# Shaping a nanobody against an HNH endonuclease

A valine on one helix of the target, an HNH endonuclease from Bacillales, lay at the meeting point of three side chains from the starting nanobody. Nearby leucines extended this hydrophobic surface, and glutamines and an asparagine lined its edge. Nothing here was measured: all structures and effects on binding were computed.

Target sequence: MSNLTKETFTKCINLLKQVAKQNELSELVISSKDVHKLVGGYPGKDHRMPVCCDAMYDAMSDKDEILEKPPKDKGASLKIKYYL

Starting nanobody: DVQLVESGGGLVQPGGSLRLSCAASGDISIFDIMGWYRQAPGKQRELVATISIGGVTDYADSVKGRFTISRDNAKNTVYLQMNSLRPEDTAVYYCNAQVRLGVSILLRYWGQGTLVTVSS

Backbone model:
Amino acid sequence: MSNLTKETFTKCINLLKQVAKQNELSELVISSKDVHKLVGGYPGKDHRMPVCCDAMYDAMSDKDEILEKPPKDKGASLKIKYYL
Amino acid sequence: DVQLVESGGGLVQPGGSLRLSCAASGDISIFDIMGWYRQAPGKQRELVATISIGGVTDYADSVKGRFTISRDNAKNTVYLQMNSLRPEDTAVYYCNAQVRLGVSILLRYWGQGTLVTVSS
Repeated sequence: MSNLTKETFTKCINLLKQVAKQNELSELVISSKDVHKLVGGYPGKDHRMPVCCDAMYDAMSDKDEILEKPPKDKGASLKIKYYL
Repeated sequence: DVQLVESGGGLVQPGGSLRLSCAASGDISIFDIMGWYRQAPGKQRELVATISIGGVTDYADSVKGRFTISRDNAKNTVYLQMNSLRPEDTAVYYCNAQVRLGVSILLRYWGQGTLVTVSS
């Protein structure tokens, strides 16, 4: 079971960017649900979805775009496009 | 930050055996499927074998019965036991790992490759 810290979610996001770049993608569209499932502990009652979302927001640059914003800002439907 | 590190390649005579290993470095594991592809000079890279985190395997027809893939999930490491090697197996063997995003999106991550030469 993975450690559900902001650092762990951030490492996952950075690794996904690294993988996407190797696949020659110019952008990466990911949801908070996808990130949390990859890290582990989701779905589940001890999930840390708000921490996952915080990591995703913090990983944005000025050009990146929020494609889908959950009703409470930090839910499983958060979807961000990261330009690579 | 994360690298796929292959080892075990080399020169072997026809009929011989080699064991390849590939470890994903780093302190986070996001790869559902790991495996091996190979590329001979002048040819396209082709699938050799894959294994899911749940142990489901897939093999190219040309290697069935001769190669066995296995996985140690705790070490984030995949192995390829290659028996009854033939000159046609000569290639650079690439470790591959796959990340699933949602239902249908797979991204691939590649190692640097290890050379296997099967020659008299």

Numbering runs sequentially along each chain, without an antibody scheme. That valine, the target's Val19, met Phe31 of the binder's CDR1 loop and Leu107 and Tyr109 of CDR3. Each design was built on the best one so far, called the parent sequence.

## The helical face and its rim

The first design combined V99Y and L101I in CDR3. Val99 had rested on the target's Leu16 and Leu38, and Leu101 on the target's Leu16 and Ile30. The sequence containing both was predicted to bind much more loosely. No reliable binding pose emerged, but a tyrosine ring may have been too large for the valine's niche.

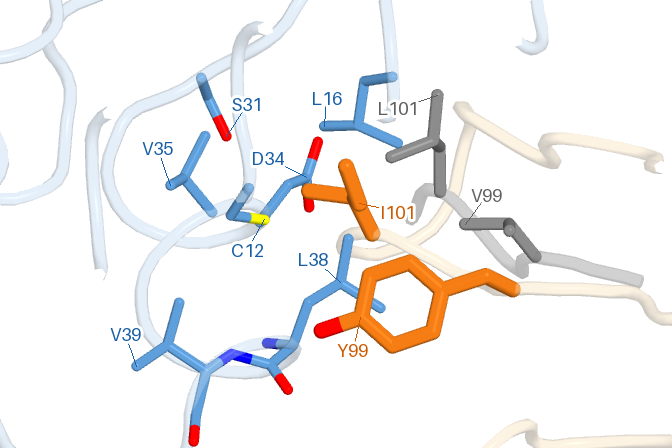
V99Y and L101I overlaid on the parent pose near the target's Leu16 and Leu38, with old side chains gray, new ones orange and target residues blue. These views use one predicted model apiece and draw its polar contacts as dashes; the text counts only contacts that most of the models share.

L107D and Y109K replaced a leucine lying on the target's Val19, Ala20 and Asn23, and a tyrosine that met Gln18, Val19 and Gln22 and hydrogen-bonded to Gln18. Where these substitutions were made, predicted affinity fell. The pose was uncertain; charges would plausibly have resisted giving up water to cover Val19.

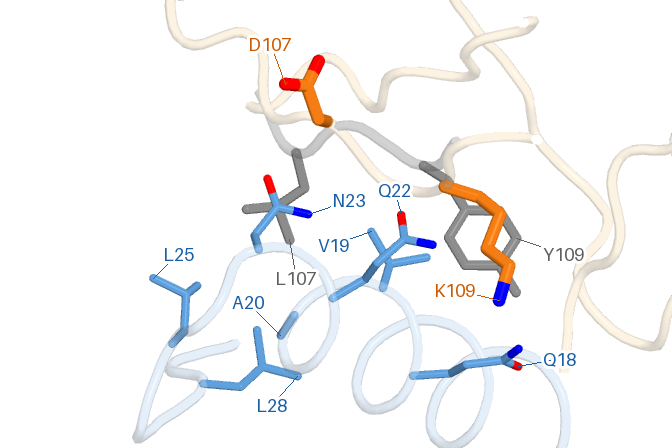
L107D and Y109K overlaid on the parent pose near the target's Gln18, Val19 and Asn23.

L107W changed the same leucine, alongside G102H at a glycine whose backbone hydrogen-bonded to the target's Asp34. Benchmarked against the parent sequence, the variant ranked far lower for predicted binding. It could not be placed reliably, and crowding by tryptophan was one possible cause.

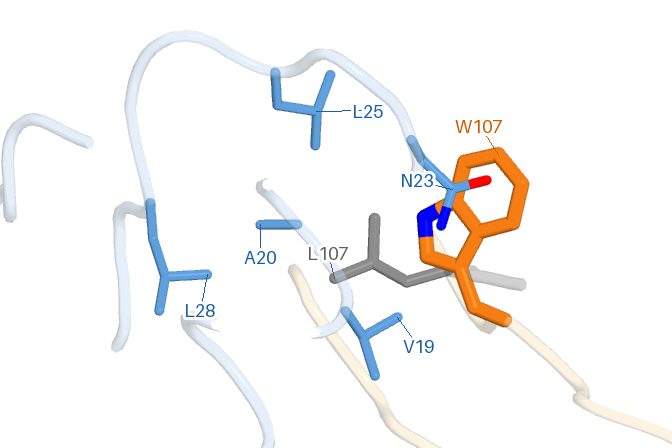
L107W beside the target's Val19, Ala20 and Asn23.

V99L lengthened the side chain on the target's Leu16 and Leu38, while R108N altered a binder residue whose backbone bonded to the target's Asn23. Next to the parent sequence, this design was predicted to bind worse. Its pose was unresolved. Asparagine could in principle make the same backbone bond, so suspicion leaned toward the larger leucine.

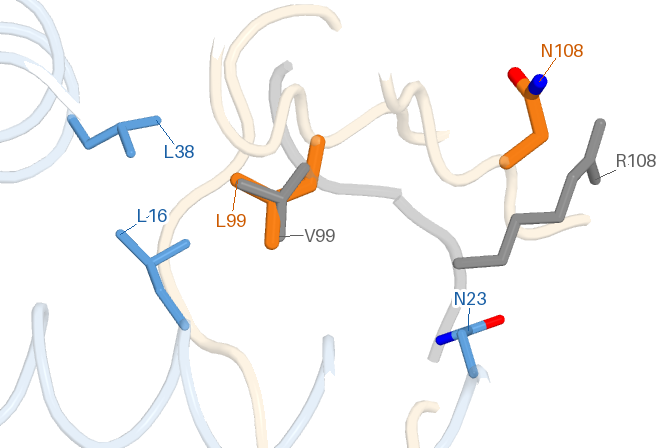
V99L and R108N with the target's Leu16, Asn23 and Leu38.

I30M changed the CDR1 isoleucine nestled against the target's Leu15, Leu16 and Leu38, and G102N again replaced the glycine by Asp34. The sequence containing them was predicted to bind more loosely. No trustworthy pose resulted; flexible methionine may have fitted the leucines less snugly than branched isoleucine.

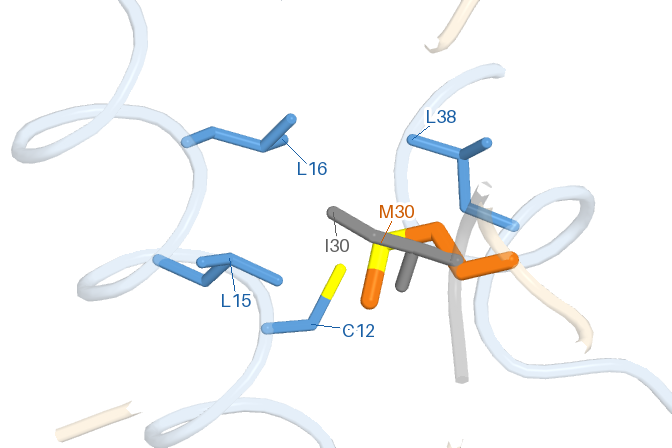
I30M among the target's Cys12, Leu15, Leu16 and Leu38.

## Around the target's Leu16 and Val19

L101I returned, at the leucine touching the target's Leu16 and Ile30, now with V103E at a position lacking any steady contact. With these substitutions, predicted affinity climbed, and the design became the parent sequence. Ile101 kept both contacts and added the target's Asp34, while Glu103 remained unengaged. Isoleucine's shape may have fitted better, although neither change was tested alone. Its acceptance here pointed to V99Y as the first design's likely problem.

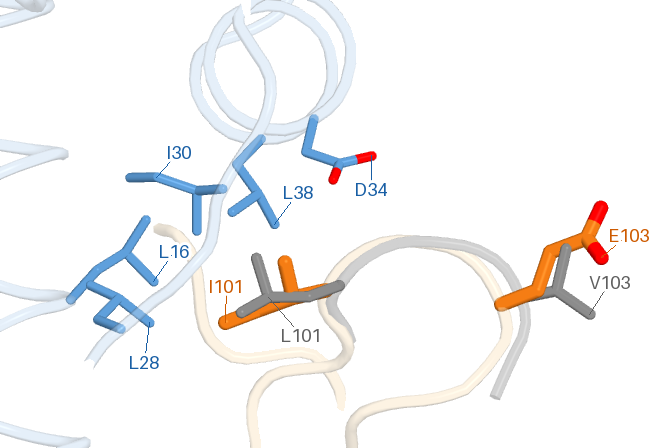
L101I and V103E near the target's Leu16, Ile30 and Asp34.

I101A shortened that new isoleucine, and I28L changed a CDR1 residue lying on the target's Lys11 and Cys12. Against the parent sequence, the variant ranked far lower for predicted binding. No dependable pose was found. Alanine probably left too little side chain to cover Leu16.

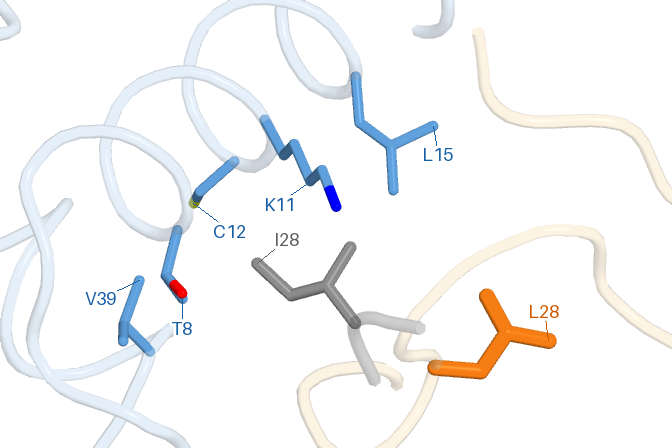
I28L overlaid on the parent pose near the target's Lys11, Cys12 and Leu15.

V99L revisited the valine on the target's Leu16 and Leu38, together with R100L at an arginine that only grazed Leu38. This design was predicted to bind much worse than the parent sequence. Its placement was uncertain, but the result again suggested little spare room at binder position 99.

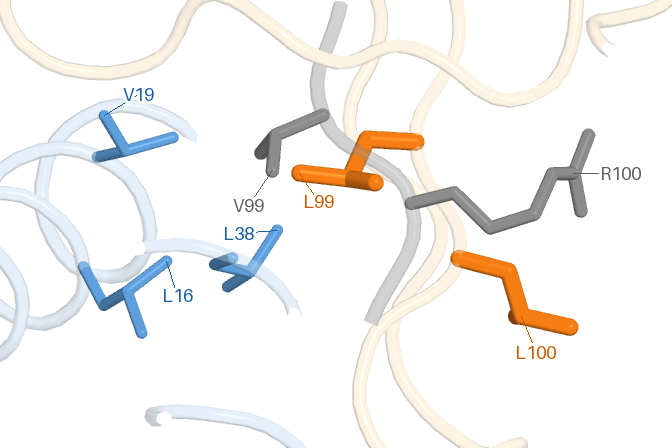
V99L and R100L near the target's Leu16, Val19 and Leu38.

L107I and Y109R changed two binder residues covering the target's Val19, the leucine also reaching Ala20 and Asn23, the tyrosine Gln22. The sequence containing them was predicted to bind far more loosely. Without a credible pose, one could only infer that arginine replaced the aromatic ring poorly or that isoleucine branched in the wrong place.

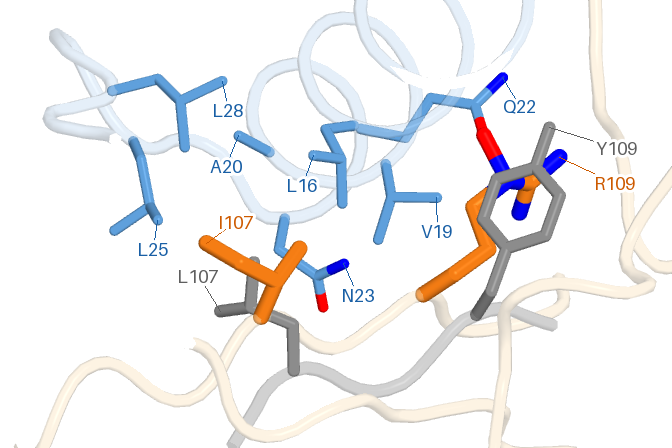
L107I and Y109R beside the target's Val19, Gln22 and Asn23.

R100W and L107M replaced the arginine brushing the target's Leu38 and the leucine on Val19, Ala20 and Asn23. Where both were made, predicted affinity dropped steeply. The model settled on no clear pose, leaving tryptophan's bulk and the loss of leucine's shape as competing explanations.

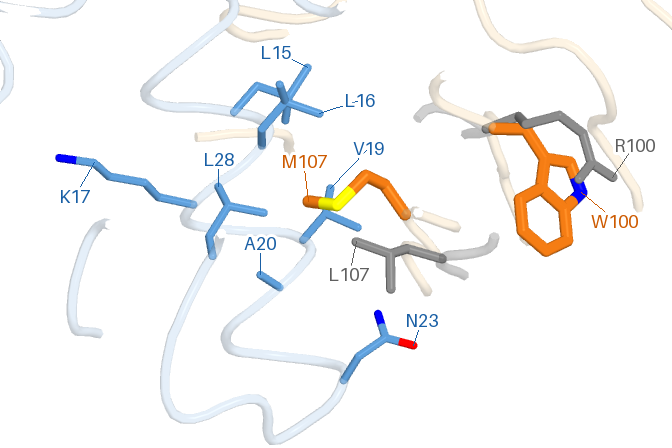
R100W and L107M overlaid on the parent pose near the target's Leu16, Val19 and Asn23.

## The strand surface and the neighbouring helices

G102Y and I105G altered CDR3 residues that by now only skimmed the target's Asp34 and Val29, respectively. Benchmarked against the parent sequence, the variant ranked higher for predicted binding and took its place. Tyr102 still scarcely met Asp34, and Gly105 made no lasting contact. However, the binder's Glu103 now lay against the target's Val29 and Lys79, forming a salt bridge with the lysine. The benefit was probably indirect, perhaps because moving the glycine let the loop bend differently.

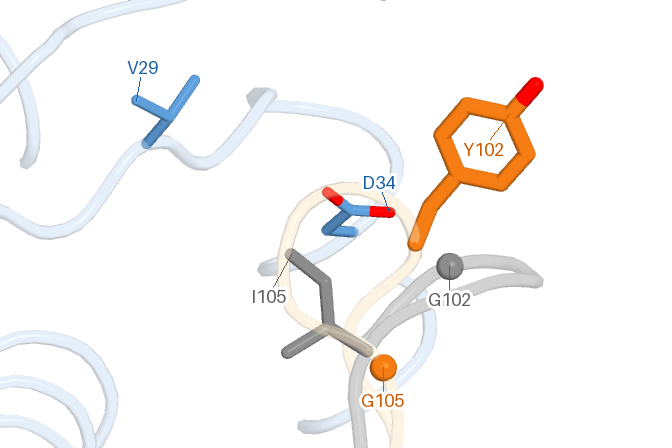
G102Y and I105G near the target's Val29 and Asp34.

E103D shortened that glutamate, and L107R replaced the leucine now touching the target's Val19, Asn23 and Leu25. Next to the parent sequence, this design was predicted to bind far worse. No convincing pose emerged. Aspartate may have fallen short of Lys79, and arginine would have brought charge onto a hydrophobic patch.

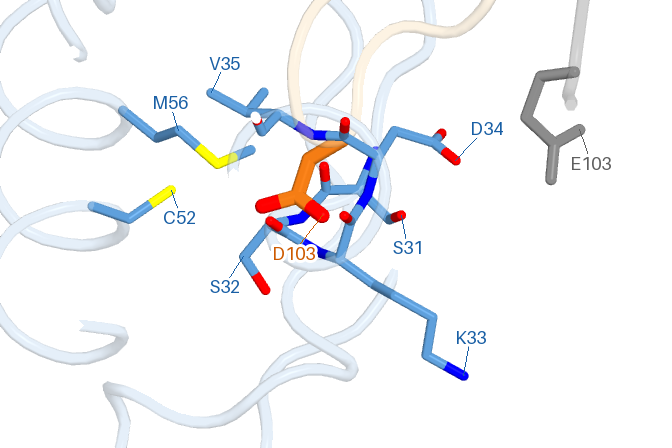
E103D overlaid on the parent pose near the target's Ser31, Lys33 and Asp34.

I30L changed the binder's isoleucine on the target's Leu15, Leu16 and Leu38, while L107G removed the side chain over Val19. The sequence containing both was predicted to bind much more loosely. The pose was undetermined, though glycine would presumably have left Val19 partly uncovered.

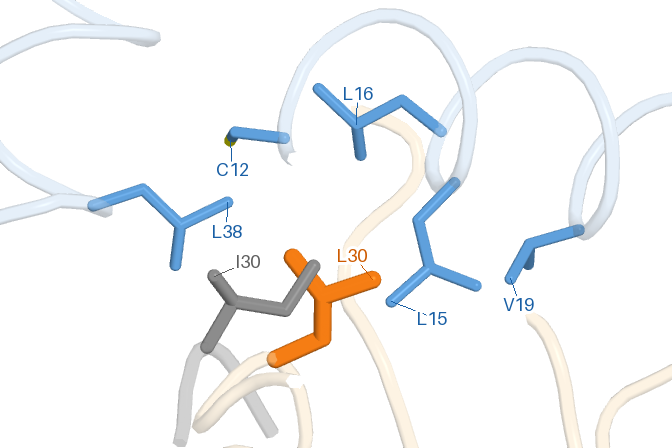
I30L among the target's Leu15, Leu16, Val19 and Leu38.

E103V replaced the glutamate on the target's Val29 and Lys79, and R108K the arginine whose backbone bonded to Asn23. With these substitutions, predicted affinity declined. Lys108 kept the backbone bond and Val103 still touched Val29, but the Lys79 contact and salt bridge disappeared, the likeliest source of the loss.

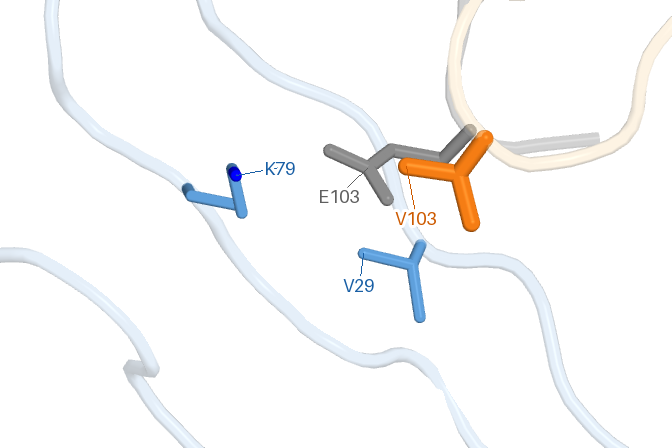
E103V beside the target's Val29 and Lys79.

I30P and V99T changed two binder residues sharing the target's Leu16 and Leu38, the isoleucine also touching Leu15. Against the parent sequence, the variant ranked far lower for predicted binding. It had no reliable pose. Proline could have distorted CDR1, while threonine would have set a hydroxyl against leucines.

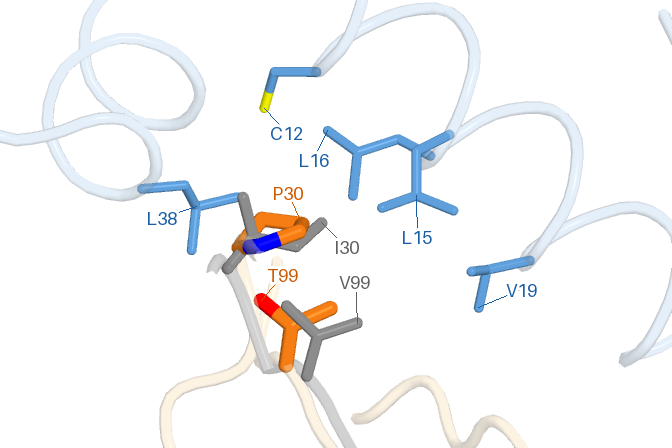
I30P and V99T near the target's Leu15, Leu16 and Leu38.

Y102H replaced the tyrosine grazing the target's Asp34, and S104Y a serine in faint contact with its Leu25, Leu28 and Val29. This design was predicted to bind better than the parent sequence and succeeded it. His102 remained peripheral, but Tyr104 settled onto all three hydrophobic residues and hydrogen-bonded to the backbone of the target's Glu27 and Val29. These gains probably outweighed lost packing between the binder's Val99, Ile101 and Glu103 and the target's Leu16, Ile30 and Lys79, respectively.

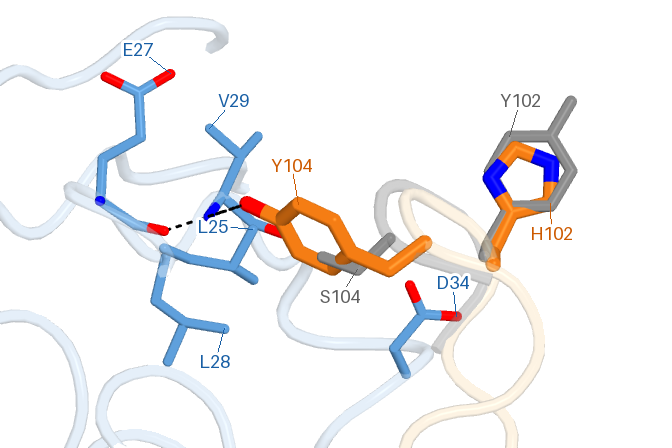
S104Y and Y102H with the target's Leu25, Glu27, Leu28, Val29 and Asp34.

Y104W enlarged that anchored tyrosine, while E103L replaced the glutamate resting on the target's Val29. The sequence containing them was predicted to bind far more loosely. Leu103 still met Val29. Trp104 kept the tyrosine's packing and added Glu27, but lost the hydrogen bond to Glu27's backbone. That loss, or removing the negative charge near Lys79, may have contributed, though the contacts did not fully explain so large a drop.

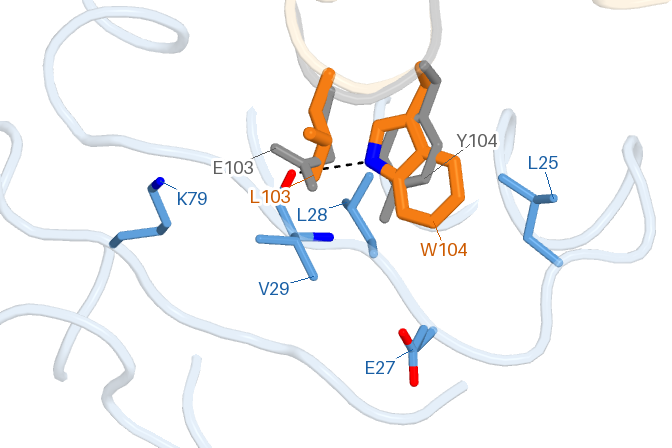
Y104W and E103L beside the target's Leu25, Glu27, Val29 and Lys79.

## The whole interface

The best design carried L101I, G102H, V103E, S104Y and I105G, all in CDR3. It had a confidently modelled interface and was predicted to bind far better than the starting nanobody.

Final sequence: DVQLVESGGGLVQPGGSLRLSCAASGDISIFDIMGWYRQAPGKQRELVATISIGGVTDYADSVKGRFTISRDNAKNTVYLQMNSLRPEDTAVYYCNAQVRIHEYGLLRYWGQGTLVTVSS

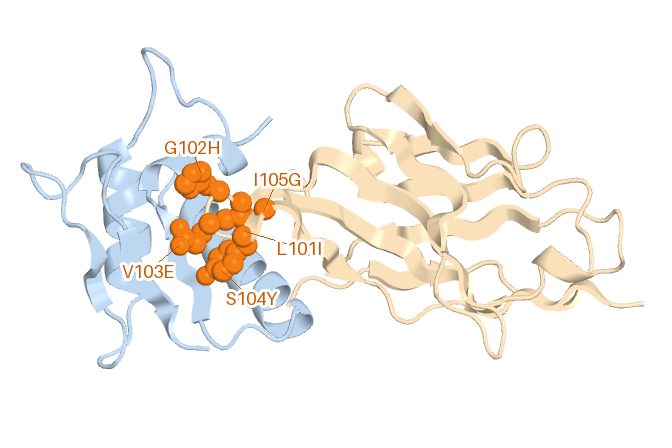
The final complex, with the target pale blue, the binder pale orange and the side chains that differ from the start as orange spheres.

Because substitutions came in pairs, preferences at single positions remained inferences. The predictions favored branched hydrophobic side chains at the binder's Ile30, Val99 and Ile101 against the target's Leu15, Leu16 and Leu38, with Phe31, Leu107 and Tyr109 covering its Val19. Along the polar rim, the backbones of the binder's Val2, Arg108 and Trp110 bonded to the target's Gln18, Asn23 and Gln22, respectively.

By the target's strand, the predictions favored Tyr104, which combined ring packing with hydrogen bonds, and glutamate at 103 near the target's Val29 and Lys79. Binder position 102 accepted tyrosine or histidine alongside Gly105. They disfavored designs that enlarged Val99, trimmed Ile101, put charge over the target's Val19, or replaced the binder's Ile30 or Leu107, even with similar hydrophobic residues.